How does an antibody grip a surface where oily side chains lie among charged and polar ones? It has to cover the nonpolar patches while giving the polar groups either a partner or access to water. That is the problem posed by this site on a helix-turn-helix domain-containing protein from Muribaculaceae.

Target sequence: MRKFKGVAEPLGTGLSHEETLLLLNAGYDVGEIAATKGIKERTVYGHIAGLIRDDKLSDFSSVITREQYLRVMAVAKENPEEMYTILADEMPPGLPGVALAISDYLLRQKDK

Starting antibody Fv: VH: QVQLQESGPGLVKPSETLSLTCTVSGFPVDFYNVHWVRQAPGKGLEWLGVILFTGNTHYNTPFTSRLTISVDTSKNQFSLKLSSVTAADTAVYYCARSVNGAFDHWGQGTLVTVSS VL: EIVLTQSPDFQSVTPKEKVTITCRASQSVDTNLHWYQQKPDQSPKLLIKHAMFRASGIPSRFSGSGSGTDFTLTINSLEAEDAATYYCQQGYSKPVTFGQGTKLEIK

This is the structural model for those sequences.
């Protein structure tokens, strides 16, 4: 019943980050978004990192697993300056950039 | 199978503390945001606050001095405490999970009556 | 705080007809606007998430549209079981807010 994939106008805009957000909100995972848009998963993760930095996405359950989130938090606590390098060895291409965006978001929320 | 269920005393005396528990299953409590929402009899929905999966809380402005929301991850339980209650706090209290701003699962609600 | 104003507050409707309920936000909520159905003595049920996407198990007669400040819930061909109160809710900013509700009754 959730046949969103037939809506072509989001794919034809210059608003590629907003299109990725639309598909996330429709319930698509990163692989489905990549396939629908004809782009790589790394690029979808790049969109997601940007959405997080712009405060347009703050519920991460649709983007990373709980295990991945806990790993991000552990690395951020113990080795913040090496976070990208450490996570790049453990995570799919693009996801370490999302992890950095998540960590930055959480620091900004702590100041509020 | 996501489920949320509220429990607690249905009757609370004025000036005392209303204390409720939301027991959840089907999702990890340290990775989803859970909100409390109430509804006075015959009235609309009023958002009380949220505990984020990080443990951080945000409360609606009228409740900042009286409301505490917490989580016990070992018991899969969220708690609400509302101090110094009056008859105006009589309502059905709901807990609900959110994903990207939408409340996709709600508990059945529990009526709390504030009466002498 | 973002105020959501629904219209109408109340509507009595004949089965099989089309129903339109509006929700206006006092400032932009992008597409972070959601619709709920609440029947007497029940908890709210998510109908439409993010302005236009039906939640799981929701009949196709329910649809949503809008972005920014103006949103619409549409019920095409109303059924008797649709008698309920309908709420919009924004998740764009805290505090989270709800519209005042729209009660639908069947004639």
């Amino acid at each position: 019943m959730r046949k969103f994939k037939g809506v072509a106008e989001p794919l034809g805009t210059g608003l590629s980050h907003e299109e990725t957000l639309l598909l996330l909100n429709a319930g698509y995972d990163v692989g489905e978004i990549a396939a629908t848009k004809g782009i790589k998963e790394r690029t979808v993760y790049g969109h997601i990192a940007g959405l997080i930095r712009d405060d347009k996405l703050s519920d991460f359950s649709s983007v990373i697993t709980r295990e991945q989130y806990l790993r991000v938090m552990a690395v951020a606590k113990e080795n913040p300056e090496e976070m990208y390098t450490i996570l790049a060895d453990e995570m799919p291409p693009g996801l370490p950039g999302v992890a950095l965006a998540i960590s930055d978001y959480l620091l900004r929320q702590k100041d509020k | 199978q996501v489920q949320l269920q509220e429990s607690g005393p249905g009757l609370v005396k004025p000036s005392e503390t209303l204390s409720l528990t939301c027991t959840v299953s089907g999702f990890p409590v340290d990775f989803y945001n859970v909100h409390w929402v109430r509804q006075a009899p015959g009235k609309g929905l009023e958002w009380l606050g949220v505990i984020l999966f990080t443990g951080n809380t945000h409360y609606n402005t009228p409740f900042t001095s009286r409301l505490t929301i917490s989580v016990d991850t070992s018991k899969n339980q969220f708690s609400l405490k509302l101090s110094s209650v009056t008859a105006a706090d009589t309502a059905v209290y709901y807990c609900a999970r959110s994903v990207n701003g939408a409340f996709d699962h709600w508990g059945q609600g529990t009526l709390v009556t504030v009466s002498s | 705080e973002i105020v959501l104003t629904q219209s109408p507050d109340f509507q009595s409707v004949t089965p099989k007809e089309k129903v339109t309920i509006t929700c206006r936000a006092s400032q932009s909520v992008d597409t972070n606007l959601h619709w709920y159905q609440q029947k007497p003595d029940q908890s709210p049920k998510l109908l439409i998430k993010h302005a236009m996407f039906r939640a799981s198990g929701i009949p196709s007669r329910f649809s949503g549209s809008g972005s920014g400040t103006d949103f619409t819930l549409t019920i095409n061909s109303l059924e008797a079981e649709d008698a309920a109160t309908y709420y919009c809710q924004q998740g764009y900013s805290k505090p989270v807010t709800f519209g005042q509700g729209t009660k639908l009754e069947i004639k």

All structures and outcomes here come from computation, and none is measured in the laboratory. H: and L: mark the binder's heavy and light chains, target residues have no prefix, and numbering runs sequentially along each chain. Each variant makes one swap in the reference, the best design so far, and is compared with it.

## Variant 1: H:S98H

What happens when histidine replaces a small serine in CDR-H3?

Prediction: The variant scores far below the reference. H:S98 only grazes D59, and with histidine the model cannot place the binder reliably. The ring may be too bulky for this part of the loop.

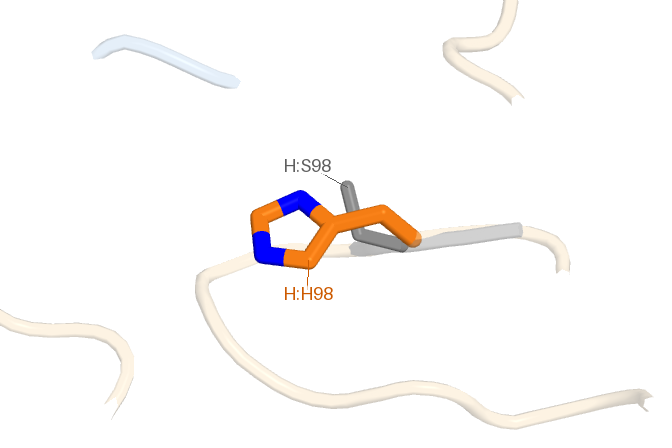
H:S98H, with the old side chain gray and the new one orange; target residues are blue in close-ups, but none is near enough to appear here. The close-ups each come from a single predicted structure, whose polar contacts are dashed; the text goes by what most predictions agree on, which may be fewer bonds.

## Variant 2: L:H50Y

How does tyrosine compare with histidine in CDR-L2?

Prediction: The two score about level, and the reference stays. L:H50 rests against N25 and hydrogen-bonds to it. Tyrosine keeps the packing without the bond, while H:N100 gains a bond to N25, which may offset the loss.

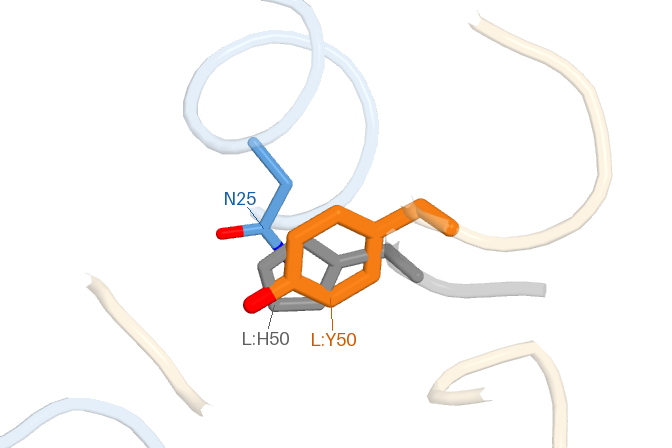
L:H50Y beside target N25.

## Variant 3: H:Y32H

And the opposite exchange, tyrosine to histidine, in CDR-H1?

Prediction: This variant is predicted to bind far better and becomes the reference. Either ring lies against S61, but the neighboring H:F31 now also reaches F60. The smaller ring may let the loop settle more snugly.

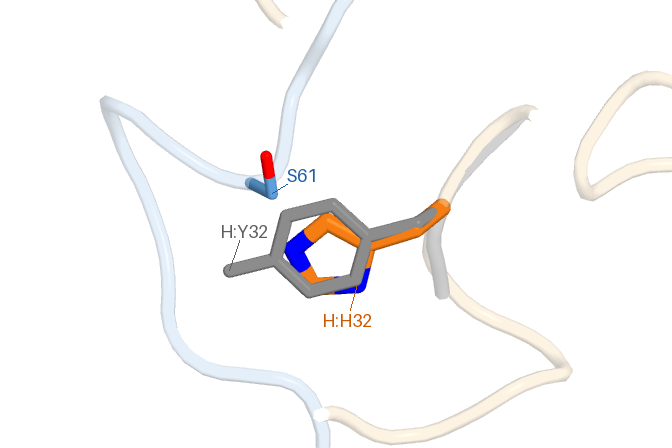
H:Y32H beside target S61.

## Variant 4: H:F53P

What does proline do in place of the phenylalanine of CDR-H2?

Prediction: The calculation strongly disfavors it. H:F53 sits against a hydrophobic patch made of F60, Y69 and L106, whereas the proline variant yields no dependable complex. Proline probably lacks the reach to cover that patch, and it may also distort the loop.

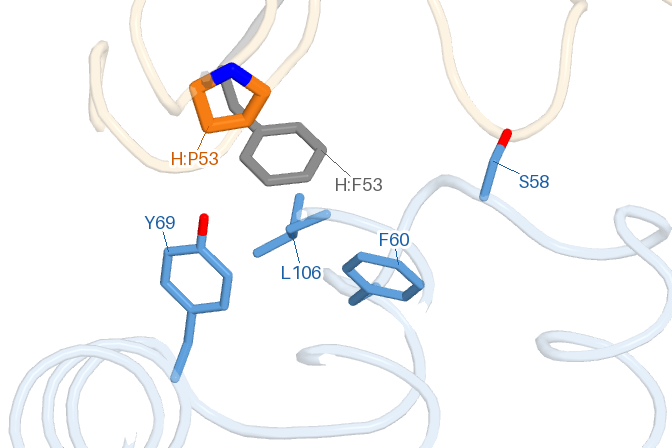
H:F53P with target S58, F60, Y69 and L106.

## Variant 5: H:F53M

What about methionine at the same position?

Prediction: The score is essentially unchanged, so phenylalanine stays. Methionine keeps F60 and Y69 and adds D59, while the L106 contact passes to H:T54. A long, flexible, nonpolar chain appears able to stand in for the ring.

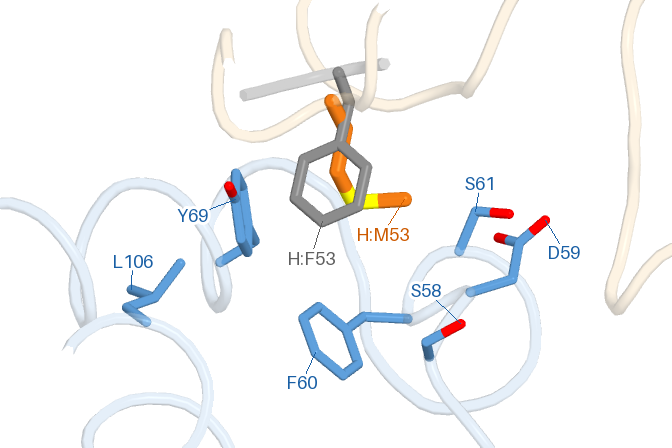
H:F53M with target residues including D59, F60, Y69 and L106.

## Variant 6: H:S98N

How does asparagine fare in place of the CDR-H3 serine?

Prediction: It is inferior by the score. Both residues make only glancing contact with D59, so the contacts do not explain the drop. Since asparagine costs something and the larger histidine costs more, space here may be limited.

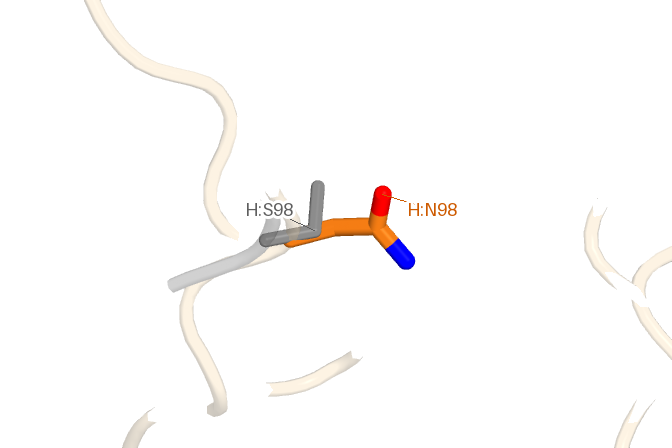
H:S98N, with no target residue near enough to show.

## Variant 7: L:K49E

What follows from reversing a charge in the light-chain framework?

Prediction: Binding is predicted to be far worse. L:K49 just brushes N25 and A26, yet with glutamate the model finds no convincing arrangement. Charges act at a distance, so an electrostatic penalty is plausible, though no contact demonstrates it.

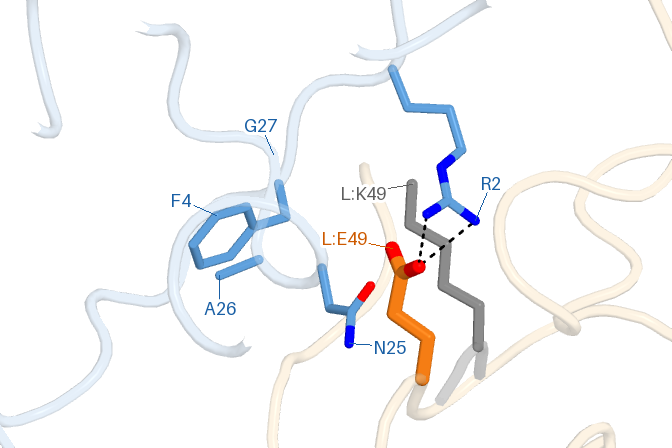
L:K49E with target R2, F4, N25, A26 and G27.

## Variant 8: L:P95I

What if isoleucine replaces the proline of CDR-L3?

Prediction: The calculation favors the swap, and it is carried forward in the new reference. Neither residue touches the target consistently, so the contacts offer no explanation. Removing proline frees the backbone, and the effect may come through loop shape.

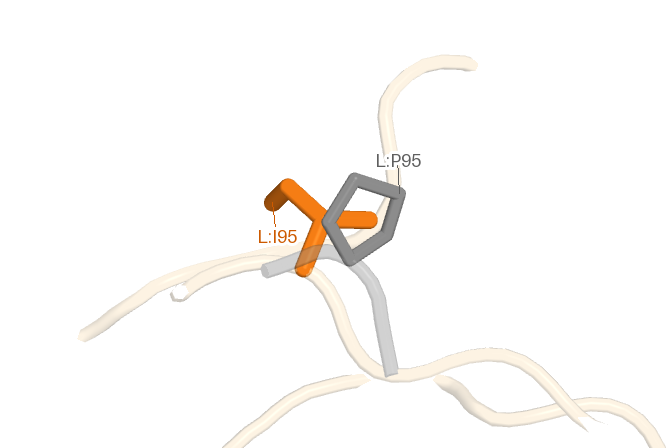
L:P95I, with no target residue near enough to show.

## Variant 9: H:T54L

How does leucine compare with threonine in CDR-H2?

Prediction: It scores below the reference. H:T54 skims L106, and leucine packs against it more fully, so added contact alone is no guide to the outcome. Threonine's hydroxyl or compact branched shape may suit the loop better.

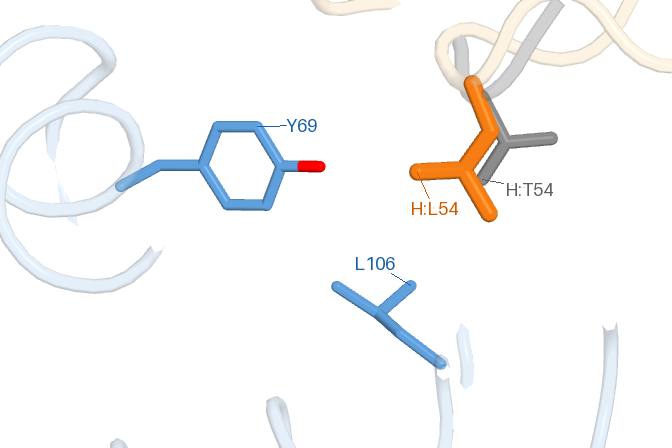
H:T54L with target Y69 and L106.

## Variant 10: H:F53M

What does the methionine swap do now that the reference carries L:I95?

Prediction: This time it is superior by the score, and the variant becomes the reference. Phenylalanine and methionine both lie against F60 and Y69, which leaves the gain unexplained by contacts. A swap that is neutral in one background can evidently score differently in another.

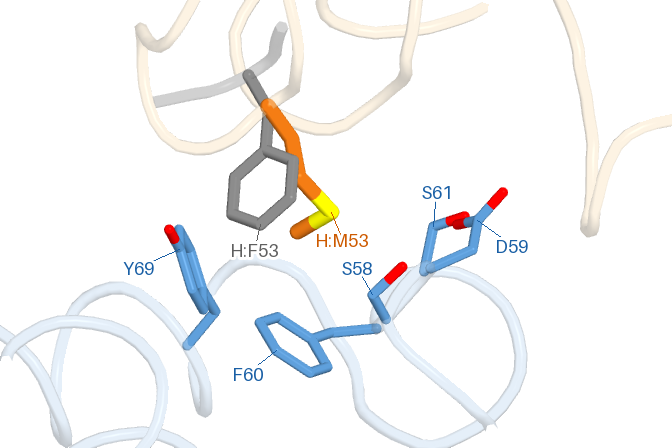
H:F53M with target S58, D59, F60, S61 and Y69.

## Variant 11: H:V34L

What comes of enlarging a CDR-H1 valine to leucine?

Prediction: The calculation has no real preference, and valine is kept. Neither side chain holds a lasting contact with the target, and the antibody seems to accommodate the extra carbon.

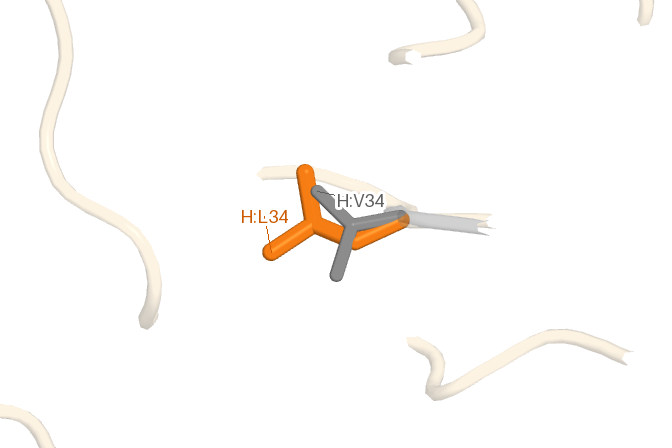
H:V34L, with no target residue near enough to show.

## Variant 12: H:H32E

How does glutamate do in place of the histidine at H:32?

Prediction: It is predicted to bind far worse. Histidine packs against S61. Glutamate hydrogen-bonds to that serine but brings a negative charge close to D59, and the repulsion probably outweighs the bond.

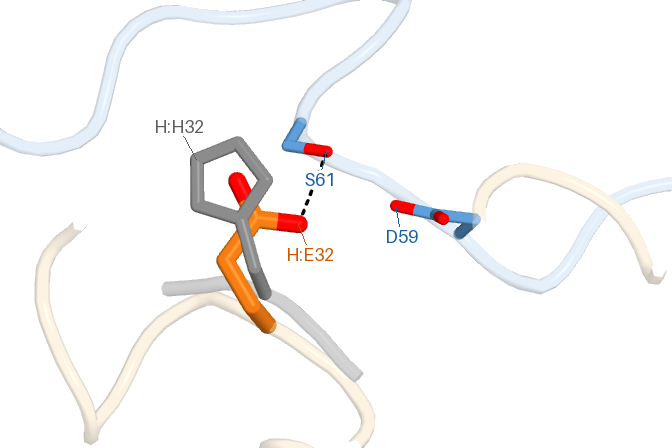
H:H32E with target D59 and S61.

## Variant 13: H:F31Y

What is the effect of adding a hydroxyl to the ring of H:F31?

Prediction: The variant is far inferior by the score. Like phenylalanine, tyrosine nestles among S61, I64, T65, R66 and Y69, and it adds a hydrogen bond to the I64 backbone. However, H:M53 loses its contact with F60. Making room for the hydroxyl may shift the binder, and stripping water from that group may cost more than the bond returns.

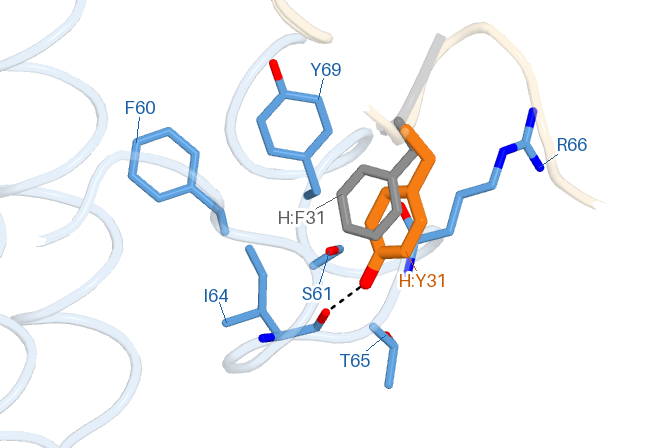
H:F31Y with target F60, S61, I64, T65, R66 and Y69.

## Variant 14: H:N100D

What happens when an amide in CDR-H3 becomes a carboxylate?

Prediction: The swap is disfavored by the calculation. The backbone hydrogen bond to D59 survives, but the new aspartate places like charges side by side. Because the shape hardly changes, repulsion is the likely cause. A new contact between L:F53 and V7 does not rescue the variant.

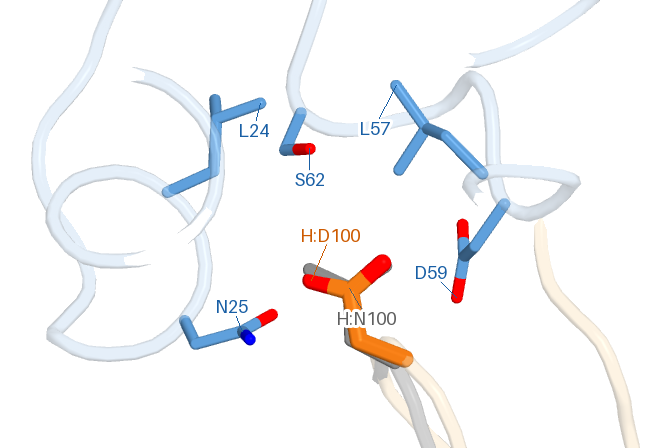
H:N100D with target L24, N25, L57, D59 and S62.

## Variant 15: H:N33S

What if a CDR-H1 asparagine is shortened to serine?

Prediction: The variant is predicted to bind worse. H:N33 lightly touches D59, while serine has no persistent target contact. Even this marginal polar contact may help, or asparagine may support the shape of the loop.

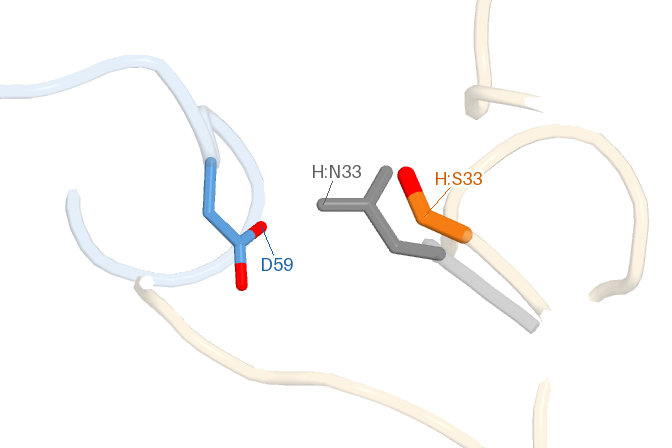
H:N33S beside target D59.

## Variant 16: H:F31M

How does the phenylalanine-to-methionine exchange play out in CDR-H1?

Prediction: It scores far below the reference. Methionine retains S61, R66 and Y69 but lets go of I64 and T65. Elsewhere, H:N100 loses its backbone hydrogen bond to D59, and H:N56 gains a bond to the backbone of Q109. These changes suggest that the binder shifts without the flat, rigid ring to seat it.

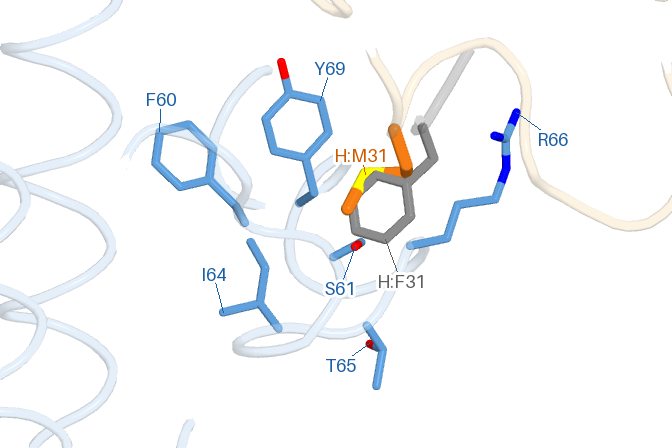
H:F31M with target F60, S61, I64, T65, R66 and Y69.

## Variant 17: H:D30W

What does tryptophan do in place of the aspartate of CDR-H1?

Prediction: It is heavily disfavored by the calculation. H:D30 forms a salt bridge with R66, and with tryptophan the binder's placement becomes uncertain. The missing charge, the added bulk or both could be responsible.

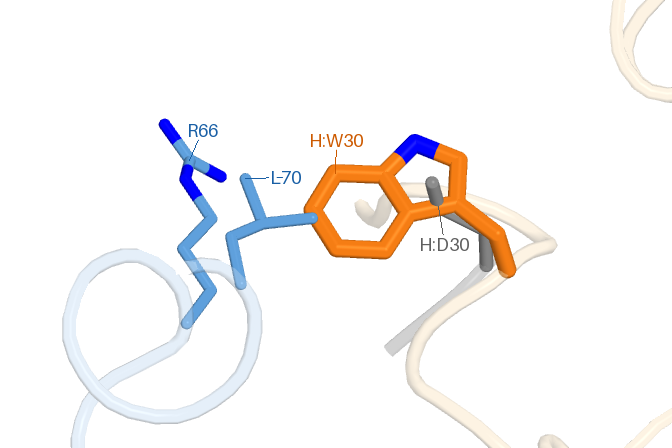
H:D30W with target R66 and L70.

## What the target wants

The best design overall carries H:Y32H, L:P95I and H:F53M. It scores far above the start, and its interface is modelled with confidence.

Final sequence: VH: QVQLQESGPGLVKPSETLSLTCTVSGFPVDFHNVHWVRQAPGKGLEWLGVILMTGNTHYNTPFTSRLTISVDTSKNQFSLKLSSVTAADTAVYYCARSVNGAFDHWGQGTLVTVSS VL: EIVLTQSPDFQSVTPKEKVTITCRASQSVDTNLHWYQQKPDQSPKLLIKHAMFRASGIPSRFSGSGSGTDFTLTINSLEAEDAATYYCQQGYSKIVTFGQGTKLEIK

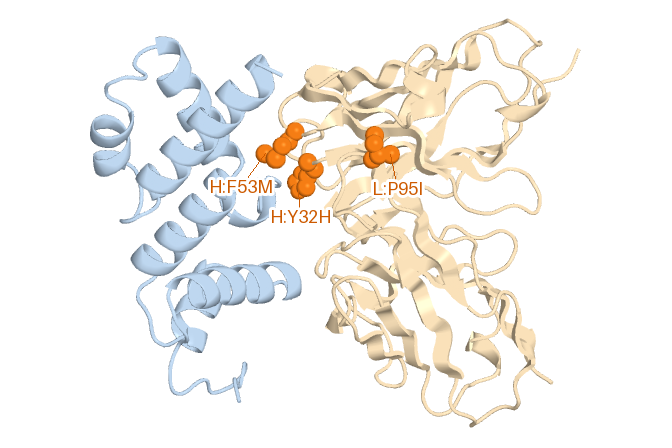
The whole final complex, with the target pale blue, the binder pale orange and the side chains that differ from the start as orange spheres.

The predictions favor an interface centered on CDR-H1. Phenylalanine at H:31 fits among S61, I64, T65, R66 and Y69, and neither tyrosine nor methionine can replace it. Beside it, aspartate at H:30 pairs with R66, H:P28 rests against the same arginine, and histidine is the preferred partner for S61 at H:32.

Around this center, the predictions favor a sizable nonpolar side chain at H:53 to cover F60 and Y69, with methionine matching or beating phenylalanine depending on the background. Threonine is preferred to leucine at H:54, next to L106. Near D59, neutral polar residues do best: asparagine at H:33 and H:100, and a small serine at H:98. On the light chain, L:H50 bonds to N25, where tyrosine scores similarly, and L:F53 covers L22, N25 and A26. Isoleucine is favored at L:95 despite having no stable contact.

The calculations argue against new acidic residues near D59, charge reversal at L:49, proline at H:53, extra bulk at H:98 and trading the H:30 salt bridge for a large ring. They also caution against judging a swap by one added hydrogen bond or contact, since several variants gain one and still score lower.